Engineer: A lone aspartate stands out in this site, amid mostly nonpolar helical surface edged by a strand. The target is a MurR/RpiR family transcriptional regulator from Lactococcus, possibly just one domain of it.

Target: MTHPCLFDRCISTLNHNLPASSYKSLPTPKSVNTLALFGLGGSSVVTLEAYHKFLRTSLKCFYNQDYHIQLMSDATLNENDVALVVSHTGRNREILEIVSILQSNQVPIISITSSPSSPLAQKSTVTLLSISEETNYRPESISSTVAQLTIVDALFMLYASHQKADAVKTIEKNREVIKTIRV

Starting binder: GEEERLILRMIEISHDEILSLLEQFTGGDDPEAMQRTRDILNKILDRVEEVGENLTMAKFYEIKAAMLKIFAKFVMGEEVSDEDLDEVLEMLQ

The predicted pose of the binder on its target:
Amino acid sequence: MTHPCLFDRCISTLNHNLPASSYKSLPTPKSVNTLALFGLGGSSVVTLEAYHKFLRTSLKCFYNQDYHIQLMSDATLNENDVALVVSHTGRNREILEIVSILQSNQVPIISITSSPSSPLAQKSTVTLLSISEETNYRPESISSTVAQLTIVDALFMLYASHQKADAVKTIEKNREVIKTIRV
Amino acid sequence: GEEERLILRMIEISHDEILSLLEQFTGGDDPEAMQRTRDILNKILDRVEEVGENLTMAKFYEIKAAMLKIFAKFVMGEEVSDEDLDEVLEMLQ
Repeated sequence: MTHPCLFDRCISTLNHNLPASSYKSLPTPKSVNTLALFGLGGSSVVTLEAYHKFLRTSLKCFYNQDYHIQLMSDATLNENDVALVVSHTGRNREILEIVSILQSNQVPIISITSSPSSPLAQKSTVTLLSISEETNYRPESISSTVAQLTIVDALFMLYASHQKADAVKTIEKNREVIKTIRV
Repeated sequence: GEEERLILRMIEISHDEILSLLEQFTGGDDPEAMQRTRDILNKILDRVEEVGENLTMAKFYEIKAAMLKIFAKFVMGEEVSDEDLDEVLEMLQ
């Protein structure tokens, strides 16, 4: 038995409730397939770019760069949603407060961090590790940002590829719901 | 100039991160395909370094997208070959 790869787990996590939401969403209360994006300081550029990319998908996306609004948005999420949390060190106090609320609401967490031993990585459902530049000892905000953007691009490209494969299933589920309503 | 050196650095960072993602991948059991993908990504960076001072932001995005496409092909189980390398090398001309 083989474990799914990290990106397959990320894509499965992003789609966690898509089949259920698709089946019930048209005639019933709102879908809960929300991708919420969290990142502060330099990482907020990465989360904004992720927001821009994922808006082109069927996922509902929440993003705000303000920490207090991120906390407030956090409280509205549940196990049918997904959080993408970006932090280079994975030790930022404000990010960990956001993560604490995500965990209490049983929200699946995909994280992007350079530190596998960090509290963020330990608390995440799936961790995408960026390259650590510990050996050069420079404060490389540009290096960290580019690495994180590249991971976001890879995640989006793989997600979009999987969505193409599921298009026929989504169309057929929507047809079943429409038949139910028209009776 | 300075802008071109920054762009080269951004390509290097993207390349290194894509390799790191490749090494994190645990769903494959074809080490030869992984090594071929690694070799192709490295050859792309070697060629970019040879081109050097003609780099632009437009080229950065094209090169990054091409490397990500190669990575995605490998992850999705599609064959990565010298044709993928040749496509990127044509872009650099």

How do they meet?

Analyst: Every structure and outcome here is a computed prediction, with no assay behind it. Binder helix 1 lies along the target's V146, A147, T150 and I151 and reaches the strand at L129. Helix 3 covers the target's A154, M157 and L158, and its K64 pairs with that aspartate, D153. The best design so far serves as the template for each candidate.

Engineer: What does R9L+L21I do in helix 1?

Analyst: Predicted affinity falls sharply. The binder's R9 only grazes the target's S143, while L21 rests against the target's F7 and I151. The candidate has no reliable bound pose, so its new contacts are unknown. Isoleucine branches nearer the backbone and may fit poorly, but either swap could be responsible.

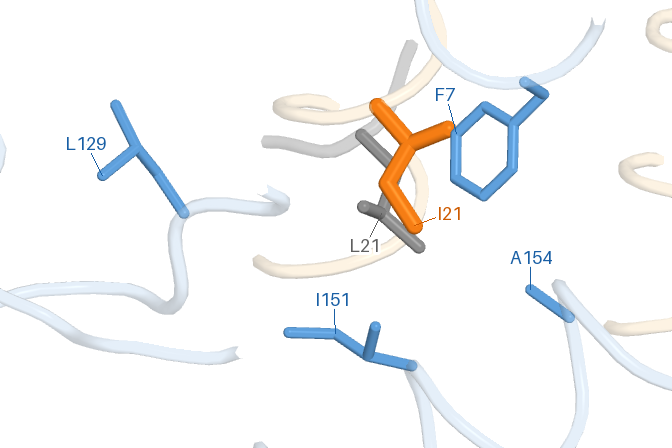
L21I laid onto the template's pose near F7, L129, I151 and A154, with the old side chain gray, the new one orange and target residues blue. Only one of the repeated predictions is pictured each time, with dashes for its possible hydrogen bonds; the text follows the consensus of the predictions, so the two can differ.

Engineer: And K64Y, in helix 3?

Analyst: The predicted effect is strongly negative, and the binder's placement becomes uncertain. Tyrosine has no positive charge to keep the salt bridge with the target's D153, which is the likely cost.

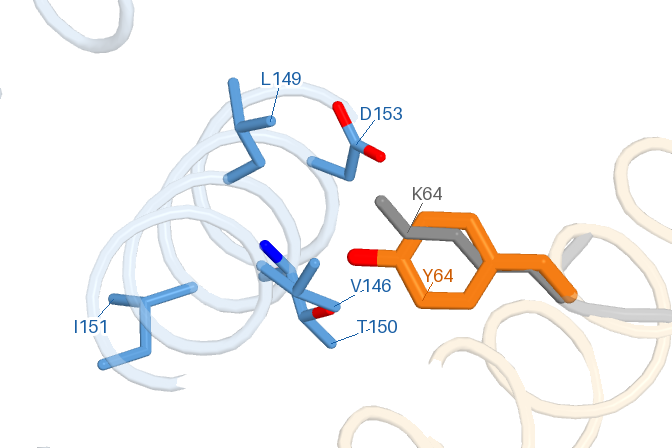
K64Y overlaid on the template's pose near target V146, L149, T150, I151 and D153.

Engineer: How about K69L, on the same helix?

Analyst: Predicted affinity drops steeply, with no trustworthy pose. The lysine only brushes the target's M157, so contacts don't explain a loss this large.

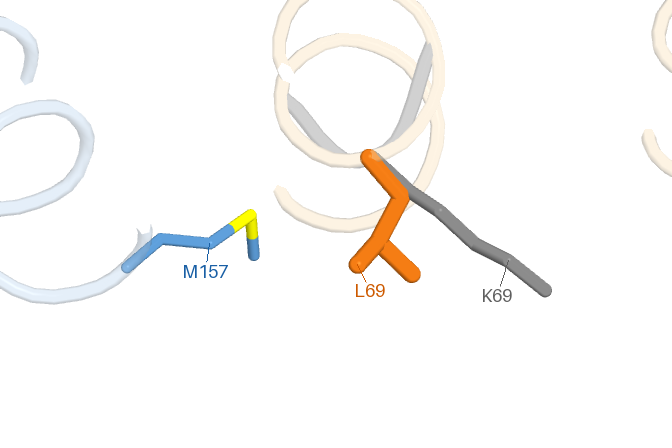
K69L overlaid on the template's pose beside target M157.

Engineer: What comes of I18N?

Analyst: A large fall in predicted affinity. Isoleucine leans on the target's T150 from helix 1. Asparagine is polar and less suited to helices, so it may weaken both packing and fold, though no clear pose shows this.

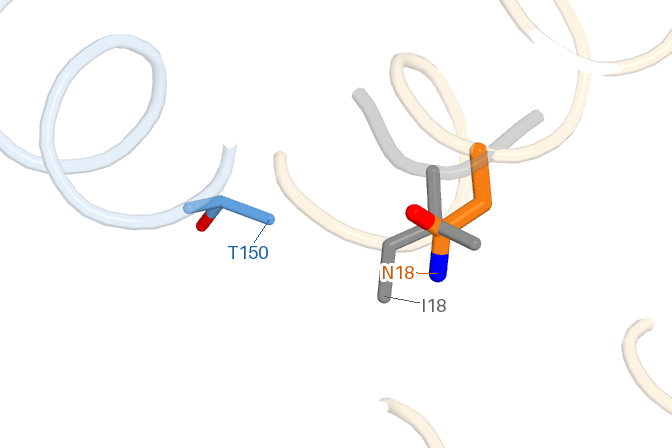
I18N overlaid on the template's pose beside target T150.

Engineer: And Q24I+F25M, near the end of helix 1?

Analyst: The predicted effect is heavily negative. Q24 lies against the target's L129 and hydrogen-bonds to its backbone, while F25 touches the target's C5. Isoleucine's side chain cannot make that bond, and methionine lacks the flat ring. The pose is unresolved, and the two costs can't be separated.

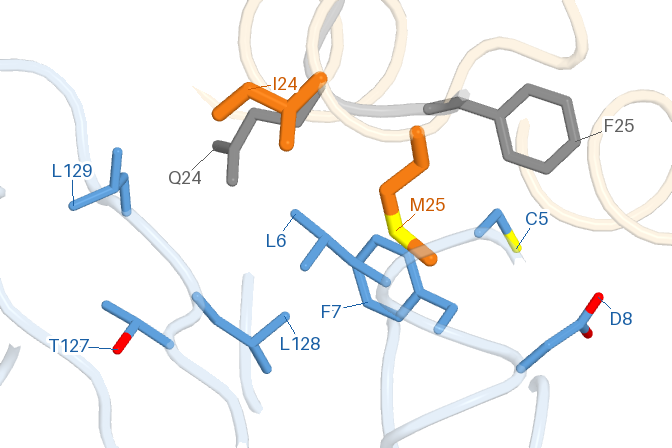
Q24I+F25M overlaid on the template's pose near target C5 to D8 and T127 to L129.

Engineer: What about F71N?

Analyst: Predicted affinity falls a long way, and no convincing complex forms. From helix 3, the ring covers the target's F7 and A154. A small polar amide would presumably leave that greasy patch poorly filled.

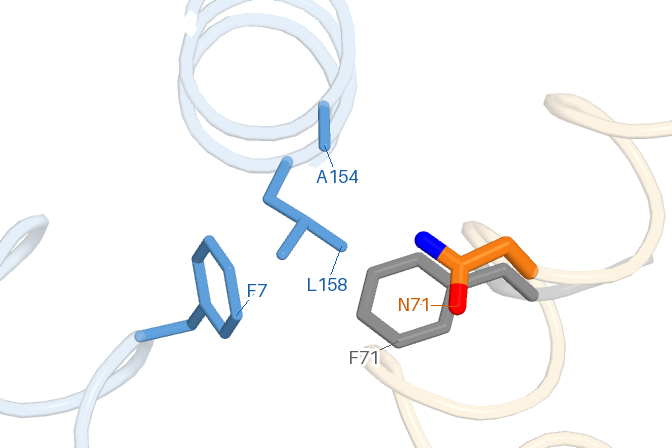
F71N overlaid on the template's pose near target F7, A154 and L158.

Engineer: How does F25Y fare?

Analyst: Its predicted effect is sharply negative, with no dependable pose. The swap adds just a hydroxyl to the ring beside the target's C5. That group may lack room or a hydrogen-bond partner.

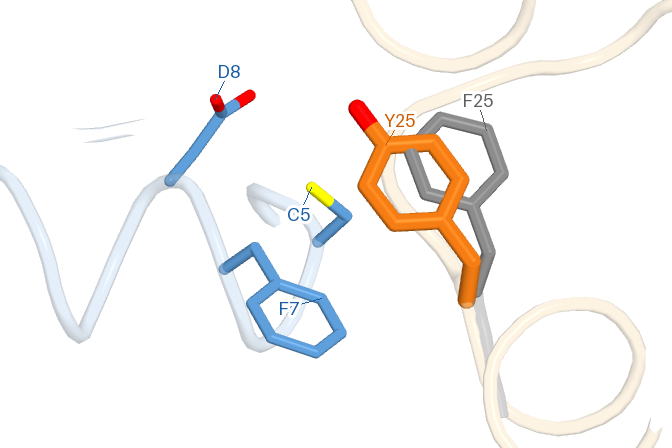
F25Y overlaid on the template's pose near target C5, F7 and D8.

Engineer: And R9N?

Analyst: Predicted affinity plunges, and the placement is in doubt. Arginine's faint contact with the target's S143 hardly accounts for it. Both replacements so far remove a positive charge, which may matter.

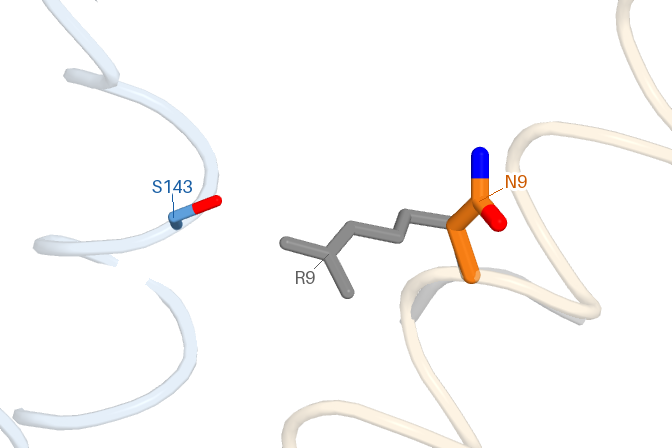
R9N overlaid on the template's pose beside target S143.

Engineer: What happens with L68F?

Analyst: The predicted effect is large and negative. Leucine fits among the target's D153, A154 and M157, at the heart of helix 3's contact. A rigid, larger ring plausibly crowds them, though no firm pose confirms it.

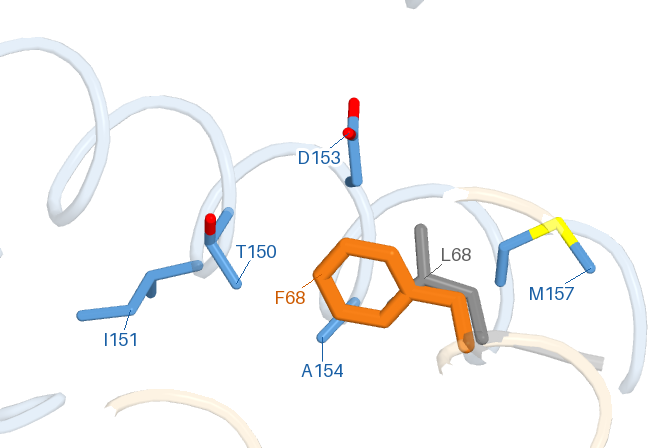
L68F near target T150, I151, D153, A154 and M157.

Engineer: And the combination K64E+L68F?

Analyst: Predicted affinity falls far below the template's, without a credible pose. Glutamate would put a negative charge beside the target's D153, where lysine offers attraction. But L68F is very costly alone, so glutamate's share is unknown.

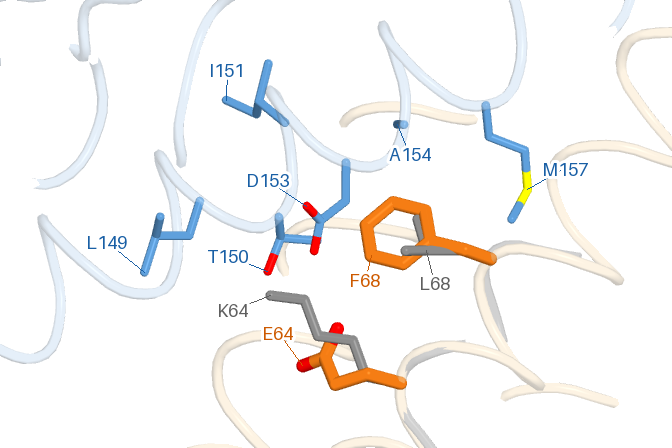
K64E+L68F overlaid on the template's pose near target L149, T150, I151, D153, A154 and M157.

Engineer: What does G27W+K69W give?

Analyst: A strongly negative predicted effect and no settled pose. G27, in a binder loop, only skims the target's H3, as K69 does M157. Tryptophan could strain a loop that needs glycine, or losing the lysine could be enough, as K69L suggests.

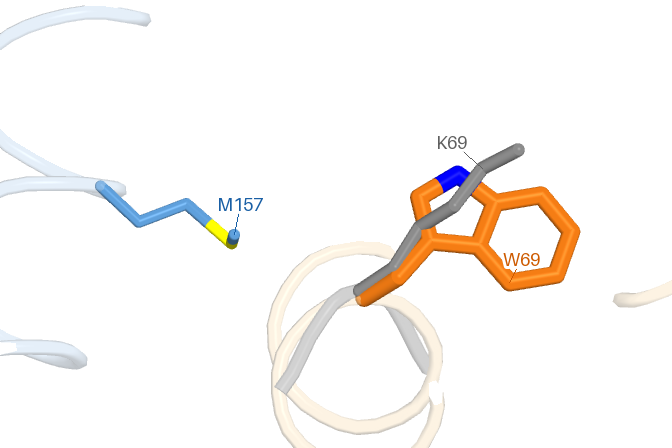
K69W overlaid on the template's pose beside target M157.

Engineer: How about K64L+L68F?

Analyst: Predicted affinity again falls steeply, with the pose undetermined. Leucine cannot form the salt bridge to the target's D153, but the accompanying L68F obscures its own effect. The starting binder is still the template.

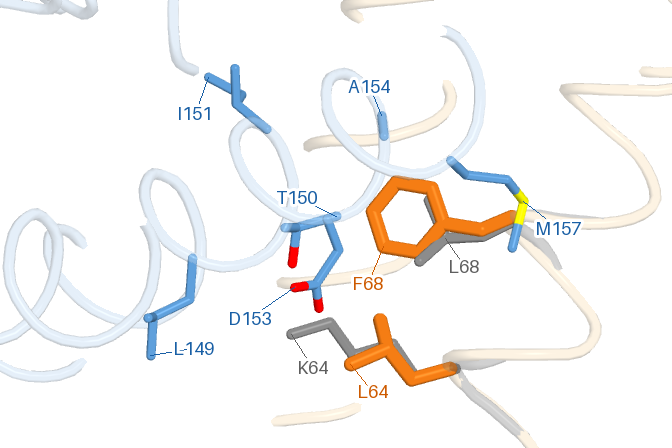
K64L+L68F overlaid on the template's pose near target L149, T150, I151, D153, A154 and M157.

Engineer: What does S14A do in helix 1?

Analyst: Predicted affinity rises, and this candidate becomes the template. Serine's hydrogen bond to the target's T150 gives way to alanine's light touch on V146 and T150. Elsewhere, the binder's F25 gains packing against the target's L128. The bond is evidently dispensable, and a smaller side chain may let the helix seat better.

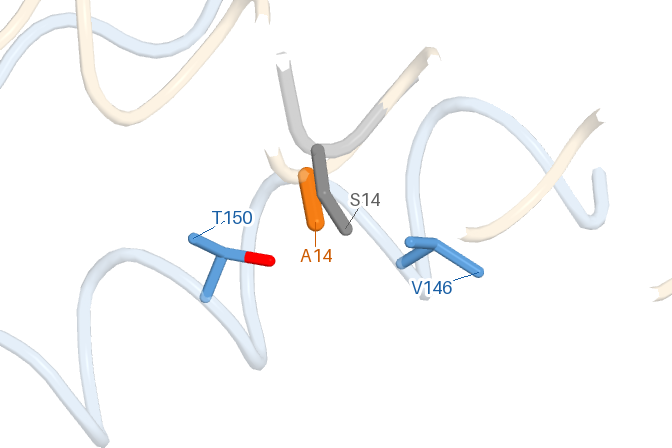
S14A beside target V146 and T150.

Engineer: And A14G+D16Y on that template?

Analyst: The predicted effect is positive, so both swaps carry forward. Glycine stays in light contact with the target's V146 and T150. Tyrosine, like the aspartate before it, only grazes the target's I131, and the binder's E17 stops packing against that residue. These contacts don't explain the gain. Less bulk at 14 or less negative charge at 16 might help, but neither swap is isolated.

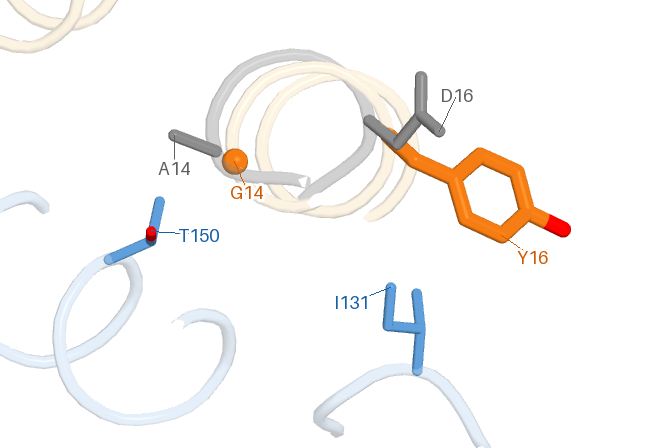
A14G+D16Y near target I131 and T150.

Engineer: What about R9K?

Analyst: Predicted affinity is essentially unchanged, and the template stays. Neither arginine nor lysine keeps a steady contact with the target here. Tolerance of lysine fits a role for positive charge, although the uncharged replacements belong to an earlier template.

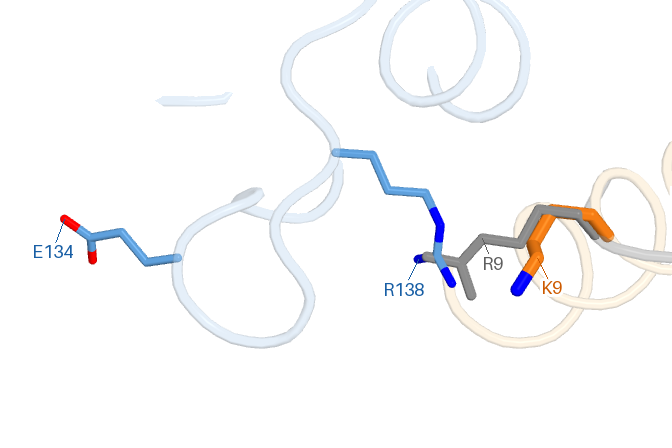
R9K with target E134 and R138.

Engineer: And L21F?

Analyst: Predicted affinity falls substantially, so leucine stays. The ring keeps leucine's contact with the target's I151 and adds A154, while the binder's S20 gains packing on I131. However, the binder's E17 loses its packing on A147, Q24 on L129 and F71 on A154. The bulkier ring seems to make room at its neighbors' expense.

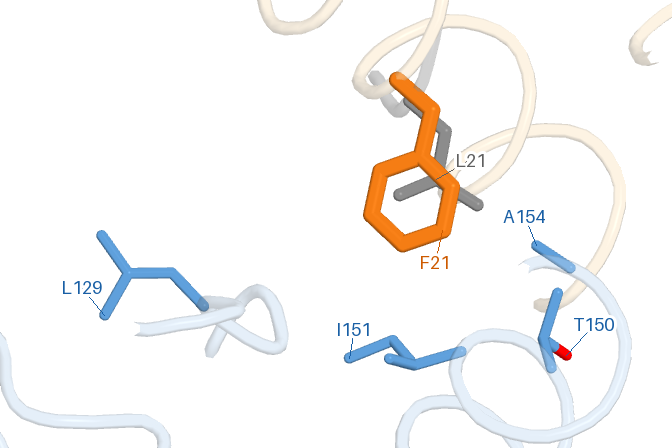
L21F near target L129, T150, I151 and A154.

Engineer: Which design is best overall?

Analyst: The one carrying S14G+D16Y relative to the start. Its predicted affinity is much higher, and its interface is modelled with confidence.

Final binder: GEEERLILRMIEIGHYEILSLLEQFTGGDDPEAMQRTRDILNKILDRVEEVGENLTMAKFYEIKAAMLKIFAKFVMGEEVSDEDLDEVLEMLQ

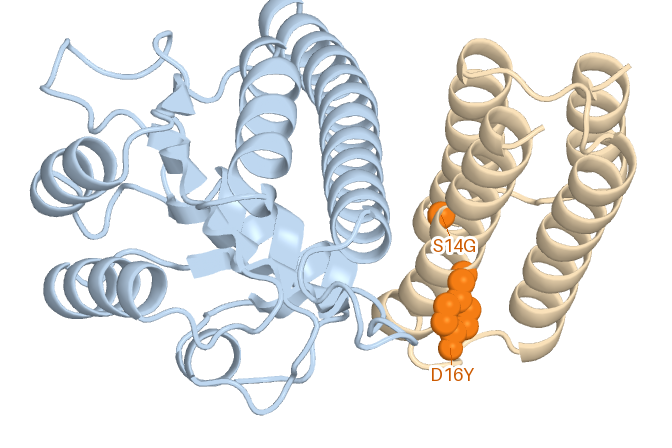
The final complex, target pale blue and binder pale orange, with side chains that differ from the start as orange spheres.

Engineer: So what does this target want from a binder?

Analyst: The predictions favor closely fitted nonpolar side chains with a few polar anchors. On binder helix 1, M10 and I13 cover the target around V146, I18 meets T150, and L21 meets I151. F25 settles among the target's L6, F7, C10, L128 and L158. On helix 3, L68, F71, A72, V75 and M76 cover the target's A154, M157, L158 and F7. Of these, positions 10, 13, 72, 75 and 76 are untested by swaps.

The anchors are the binder's K64, paired with the target's D153, and E17 and Q24, hydrogen-bonded to the backbone of I131 and L129. The predictions also favor a very small residue at binder position 14, with glycine and Y16 supported only as a pair, and keeping positive side chains at 9 and 69, for reasons the contacts leave open. They argue against phenylalanine at 21 or 68, asparagine at 18 or 71, an added hydroxyl at 25, and giving up the charge at 64.